# Mutating a minibinder against inosine-5'-monophosphate dehydrogenase

The target is inosine-5'-monophosphate dehydrogenase.

Target sequence: MTVREYMTPNPVTVSPQTPVSEAAERMKRGQFRRLPVMQGDELVGIVTDRDLKEAMPSDATALSIWEIGYLIARLTVGEIMTKQPLTVVDTLPLQAAAKILLEAKVGGLPVMHGGKLVGVITVTDVLRAFLEREAELLVGAEETSAEASAGPR

Starting binder: MSEEAKERYVQNQIHKAKLVLKLLKVFPKNSPLYKFYKRRFYVYRERVKEVRGPNYKEMLELVKELEQ

This is the structural model for those sequences.
Amino acid sequence: MTVREYMTPNPVTVSPQTPVSEAAERMKRGQFRRLPVMQGDELVGIVTDRDLKEAMPSDATALSIWEIGYLIARLTVGEIMTKQPLTVVDTLPLQAAAKILLEAKVGGLPVMHGGKLVGVITVTDVLRAFLEREAELLVGAEETSAEASAGPR
Amino acid sequence: MSEEAKERYVQNQIHKAKLVLKLLKVFPKNSPLYKFYKRRFYVYRERVKEVRGPNYKEMLELVKELEQ
């Protein structure tokens, strides 16, 4: 099992110049908890739903139009993102990626191929891969048992 | 957590605290945004304190900047 087999390929991304409010909307619409941050073809950061929630007031407030305009113009993904994010390559064994996720205590990692972003691998992806592997082994064992019971003996 | 993971975490909190200090210079002290970001600053300070203790020099310098 490799990272490529279980990663989310071609992830939704944002740029450092993307307003925090727009990044939050993209996360909500797509149900993503993190977005890779790209400057052209270069991965420059990662931003999480928690980063976005902490950067702005969550509720309607009595803000002036000037205050709202200032925040939109000032707060970008580039200012709140994690720079130099930890990454993995798509050919990495899935178990090695799981160890990195656990030890670094991160929920997901950008996946690279030849220096380019090709996916995102998350704790949920790792758990899904484990459960699918377990289900495949169980179905195989049931089929073998059914054949043995139906055979002469 | 490893020491490398602790240092990355702490430096991220410091980075966010520095951003908040810049924002606090823009809004009046009685503004809801000033109050919101001042609370955010102390959240970042507490997170650094939990990992590195109360005397982490880089955070102490930021606190001095806030209180001037």
């Amino acid at each position: 099992m490799t990272v490529r087999e279980y990663m989310t390929p071609n992830p939704v991304t944002v740029s450092p110049q993307t307003p925090v409010s727009e990044a939050a909307e993209r996360m909500k619409r797509g149900q993503f908890r993190r977005l890779p941050v790209m400057q052209g073809d270069e991965l420059v950061g990662i931003v999480t739903d928690r980063d976005l929630k902490e950067a702005m007031p969550s509720d309607a407030t009595a803000l002036s139009i000037w205050e709202i305009g200032y925040l939109i113009a000032r707060l970008t993904v580039g200012e709140i993102m994690t720079k130099q994010p930890l990454t993995v390559v798509d050919t990495l064994p899935l178990q090695a990626a799981a160890k990195i996720l656990l030890e670094a205590k991160v929920g997901g990692l950008p996946v690279m191929h030849g220096g380019k972003l090709v996916g995102v691998i998350t704790v949920t992806d790792v758990l899904r891969a484990f459960l699918e592997r377990e289900a495949e082994l169980l179905v195989g064992a049931e089929e073998t048992s059914a054949e043995a019971s139906a055979g002469p003996r | 957590m490893s020491e490398e993971a602790k240092e990355r975490y702490v430096q991220n909190q410091i980075h966010k605290a520095k951003l908040v200090l810049k924002l606090l210079k823009v809004f009046p002290k009685n503004s809801p945004l000033y109050k919101f970001y001042k609370r955010r600053f102390y959240v970042y300070r507490e997170r650094v304190k939990e990992v590195r203790g109360p005397n982490y020099k880089e955070m102490l310098e930021l606190v001095k900047e806030l209180e001037q």

All structures and outcomes here are computed predictions, and none has been tested experimentally.

## L19H/F36V/Y37L

L19H/F36V/Y37L ranks far worse than the starting binder, which remains the working design. Originally, binder L19 rests against target L75 and E79, binder F36 covers target M56 and P57, and binder Y37 hydrogen-bonds to the target's A55 backbone. The variant cannot be placed reliably, plausibly because it gives up both hydrophobic surface and that bond.

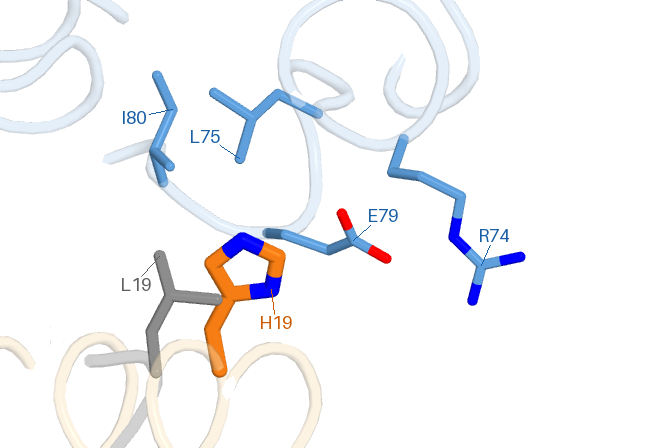
L19H beside target R74, L75, E79 and I80, with the old side chain gray, the new one orange and target residues blue. Dashes in these pictures mark polar contacts in a single prediction; the text follows the consensus of the predictions, so the two can differ.

## F27Q/L33G/F36W

F27Q/L33G/F36W is expected to hurt and is dropped. The binder's loop residue F27 lies against target W66, E67 and Y70, and its L33 against target P57, L63, E67 and L71. Glutamine and glycine only graze the surface. Binder W36 spans target E54 through P57, apparently without making up for the lost packing.

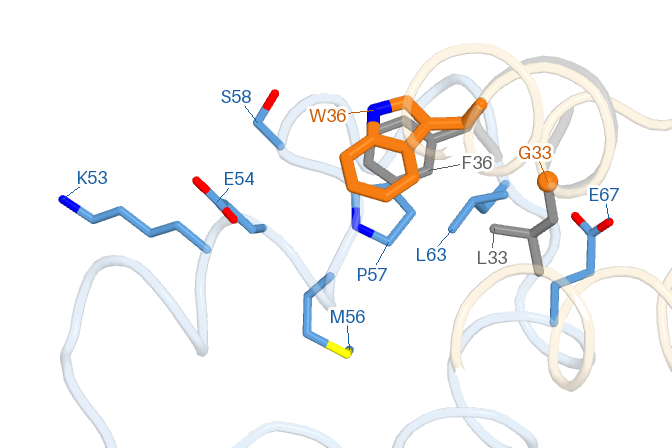
F36W and L33G near target E54, M56, P57, L63 and E67.

## R8V/H15F

R8V/H15F is predicted to be beneficial and joins the working design. On binder helix 1, V8 meets target Q84, whereas arginine had no lasting partner. Binder F15 trades histidine's hydrogen bond to the target's E79 backbone for packing against E79 and K83, and binder N12 now also touches K83. Nonpolar groups may suit the carbon stems of these polar side chains, though neither mutation is tested alone.

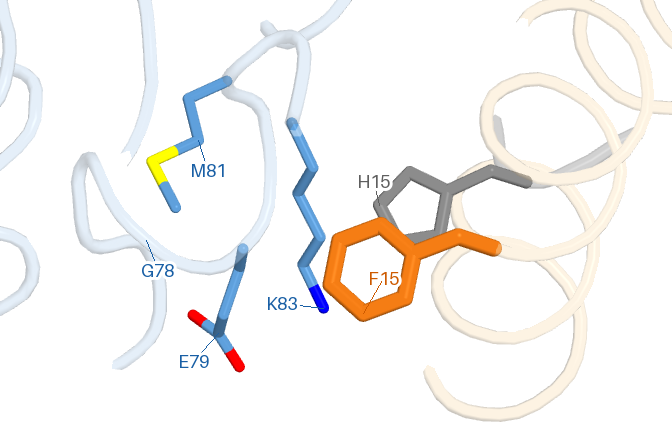
H15F beside target G78, E79, M81 and K83.

## A5Q/L19F

Adding A5Q/L19F is expected to help, so both are carried forward. Binder Q5 reaches target L86, which alanine did not. Binder F19 touches target L75 and E79, where leucine in the preceding design touched only E79. Either larger side chain could account for the gain.

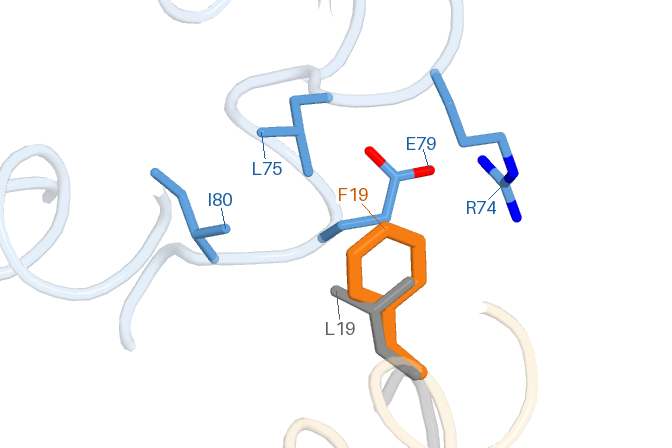
L19F beside target R74, L75, E79 and I80.

## Q5E/V8K/F19L

Q5E/V8K/F19L is predicted to be strongly deleterious and is discarded. It puts charges where the binder meets target L86 and Q84, and shrinks the side chain facing target L75. No dependable binding mode emerges, so the contacts cannot single out a cause.

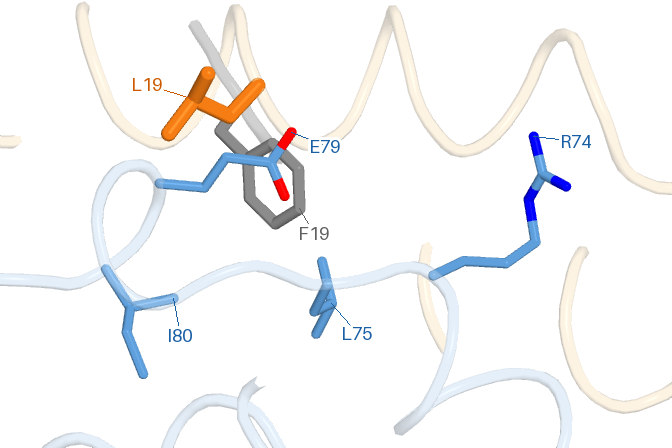
F19L near target R74, L75, E79 and I80.

## V10A/F19L/R40M

V10A/F19L/R40M ranks better and becomes the working design. Binder L19 keeps the contacts with target L75 and E79, suggesting that the charges were the previous variant's problem. Binder position 10 has no consistent contact before or after. On binder helix 2, M40 loses arginine's salt bridge to target E54 but still leans on it, while binder Y44 gains a hydrogen bond to that glutamate.

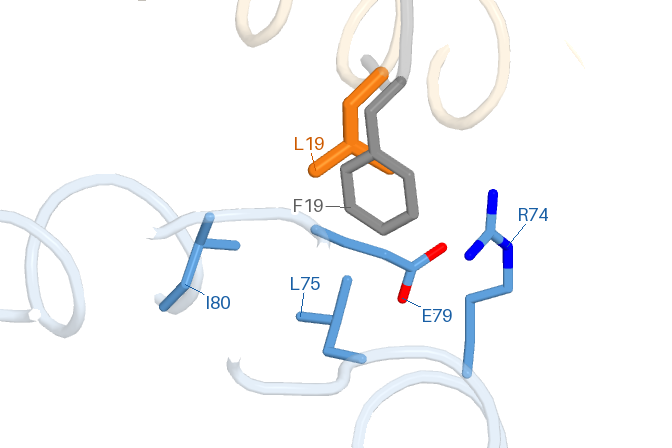
F19L with target R74, L75, E79 and I80.

## F27R/Y37F

F27R/Y37F is expected to hurt badly and is not kept. Arginine replaces the binder ring lying on target E67 and Y70, and phenylalanine lacks the hydroxyl that would bond to the target's A55 backbone. Either loss could explain why the binder's placement becomes uncertain.

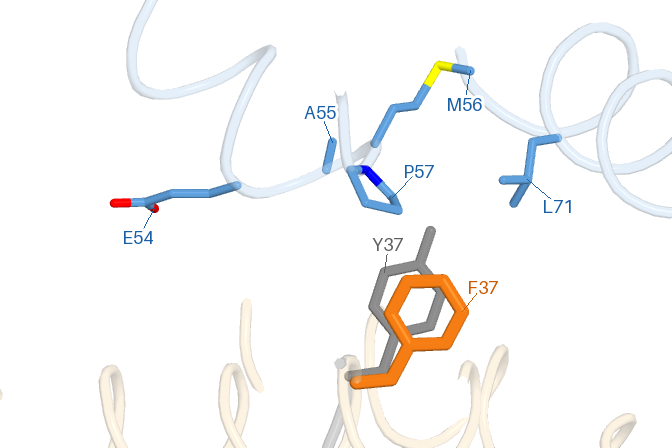
Y37F overlaid on the earlier design's pose, near target E54, A55, M56, P57 and L71.

## N12E/L33Q

With N12E/L33Q, the binder ranks far worse, and the working design stands. Binder N12 contacts target T82 and K83 and hydrogen-bonds to the K83 backbone, while L33 fills the largely hydrophobic patch around target L63 and L71. Glutamate cannot donate a hydrogen bond as asparagine can, and glutamine is polar, which may be why no clear docking results.

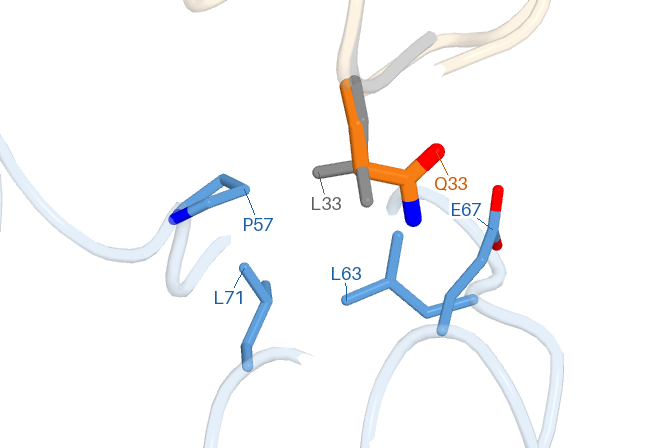
L33Q overlaid on the earlier design's pose, among target P57, L63, E67 and L71.

## F15P/M40H

F15P/M40H is predicted to be highly deleterious and is set aside. Binder P15 loses the ring's contacts with target E79 and K83, whereas binder H40 touches target E54 as methionine did. Proline is the likelier culprit, since it also tends to break helices.

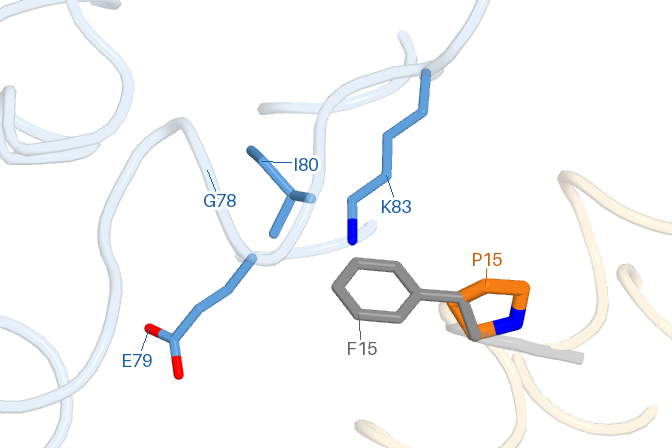
F15P beside target G78, E79, I80 and K83.

## L19F/Y44E

L19F/Y44E ranks far worse and is rejected. The variant has no trustworthy placement. Binder F19 appeared in an earlier improvement, so suspicion falls on Y44E, which replaces a hydrogen-bond partner of target E54 with a potentially repelling negative charge.

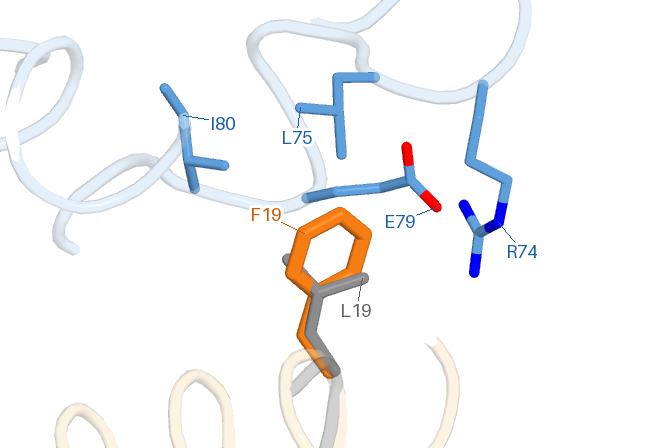
L19F overlaid on the earlier design's pose, near target R74, L75, E79 and I80.

## V20A/K22R/Y56L

V20A/K22R/Y56L is expected to help, and all three enter the working design. Binder positions 20 and 56 have no persistent target contact before or after, and R22, like lysine, sits near the similarly charged target R74. The contacts do not explain this gain.

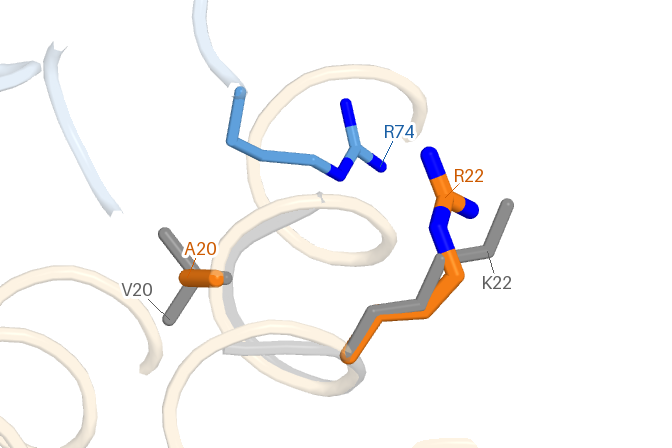
K22R and V20A with target R74.

## N12L/K16V/L33K

N12L/K16V/L33K is predicted to be severely deleterious and goes no further. The binder loses the groups that bond to the target backbone at K83 (from N12) and I80 (from K16), along with K16's salt bridge to target D51. L33K also brings a charge to the hydrophobic patch. Any of these could underlie the poorly defined complex.

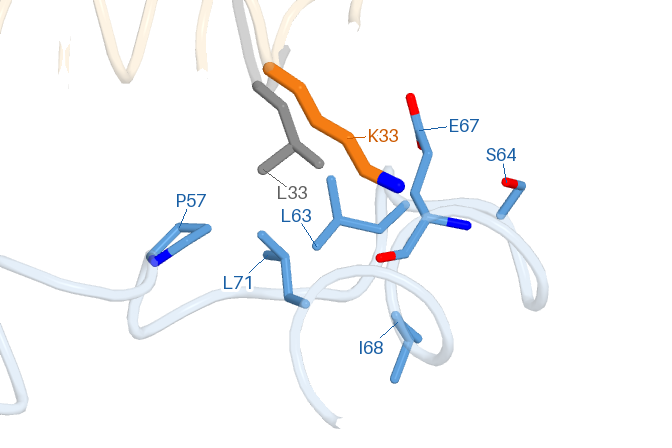
L33K overlaid on the earlier design's pose, among target P57, L63, E67 and L71.

## F15L/P32N/Y37R

F15L/P32N/Y37R ranks much worse, leaving the working design unchanged. Binder L15 only brushes target K83, and N32 exchanges proline's packing on target L63 for a glancing contact with E67. Binder R37 bonds to the target backbone at E54 and A55 but loses L71. Even with a new salt bridge from binder R22 to target E79, polar contacts seem unable to replace the packing.

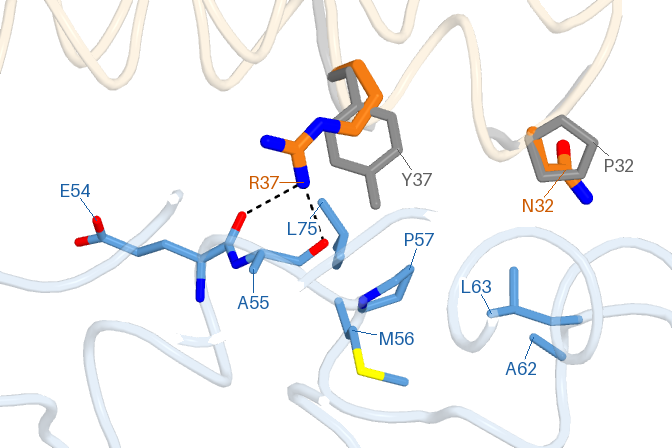
Y37R and P32N near target E54, A55, P57 and L63.

## L19F/R22Y/Y44F

L19F/R22Y/Y44F is expected to hurt greatly and is dropped. None of the new side chains holds a stable target contact. The like-charge pairing with target R74 disappears, but so do binder L19's packing on target E79 and Y44's bond to target E54. Both variants that remove Y44 also carry L19F, so those effects remain entangled.

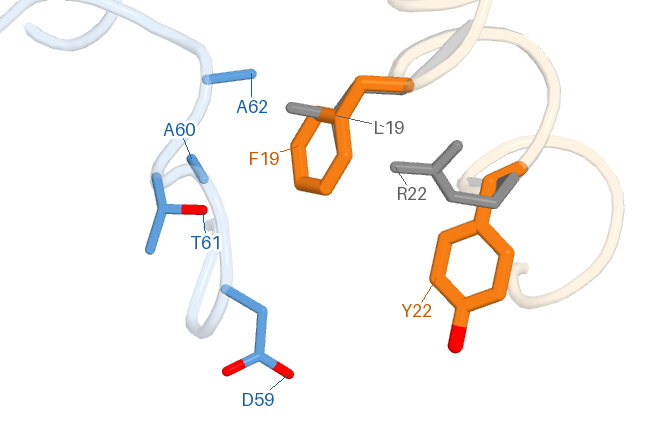
L19F and R22Y, with the old binder overlaid on the new pose, near target D59, A60, T61 and A62.

## L23A/V26F/P32V

L23A/V26F/P32V ranks far worse and is not adopted. Locally, little looks amiss: binder A23 and F26 touch target Y70, and V32 adds target A62 to the L63 contact. Elsewhere, however, binder V8, S31 and Y44 lose their contacts with target Q84, E67 and E54, respectively. Reshaping this end may shift the whole binder.

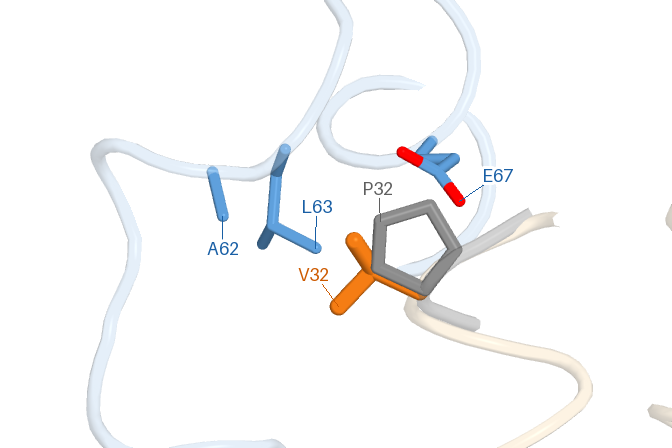
P32V beside target A62, L63 and E67.

## R22E/S31N/P32F

R22E/S31N/P32F is predicted to be strongly deleterious and is discarded. Binder E22 could in principle attract target R74, yet no convincing arrangement is found. Enlarging binder S31, which bonds to target E67, and P32, which rests on target L63, may disrupt the turn into helix 2.

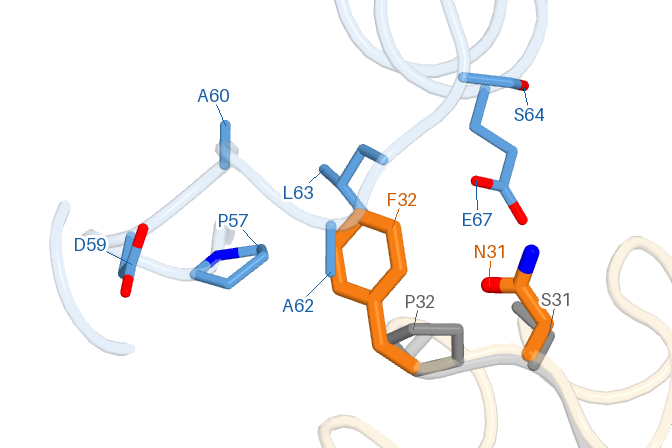
P32F and S31N overlaid on the earlier design's pose, near target A62, L63, S64 and E67.

## The resulting design and what the target wants

The best design comes from the V20A/K22R/Y56L variant and carries A5Q/R8V/V10A/H15F/V20A/K22R/R40M/Y56L overall. It ranks far better than the start, with a confidently predicted interface.

Final sequence: MSEEQKEVYAQNQIFKAKLALRLLKVFPKNSPLYKFYKRMFYVYRERVKEVRGPNLKEMLELVKELEQ

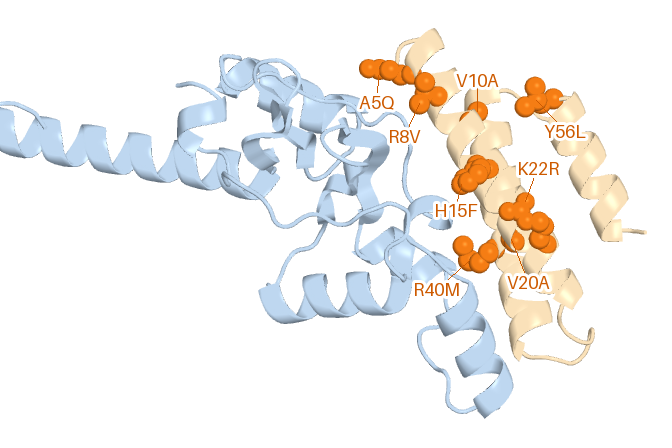
The final complex, with the target pale blue, the binder pale orange and side chains that differ from the start as orange spheres.

Because mutations come in groups, preferences at single positions are inferences. On binder helix 1, the predictions favor valine at 8 against target Q84, phenylalanine at 15 against target E79 and K83, and a hydrophobe at 19, where leucine suffices. They also favor keeping binder N12 and K16 for their bonds to the target backbone and K16's salt bridge to target D51.

In the binder's loop and helix 2, they favor nonpolar V26, F27, P32, L33 and F36 over the target surface around P57, L63, Y70 and L71. Hydroxyls at binder S31, Y37 and Y44 serve target E67, the A55 backbone and E54, with binder M40 and R47 also engaging E54.

The predictions argue against charges at binder positions 5 and 8, proline at 15, glycine or polar residues at 33, bulkier residues around the loop, and giving up packing for extra polar contacts.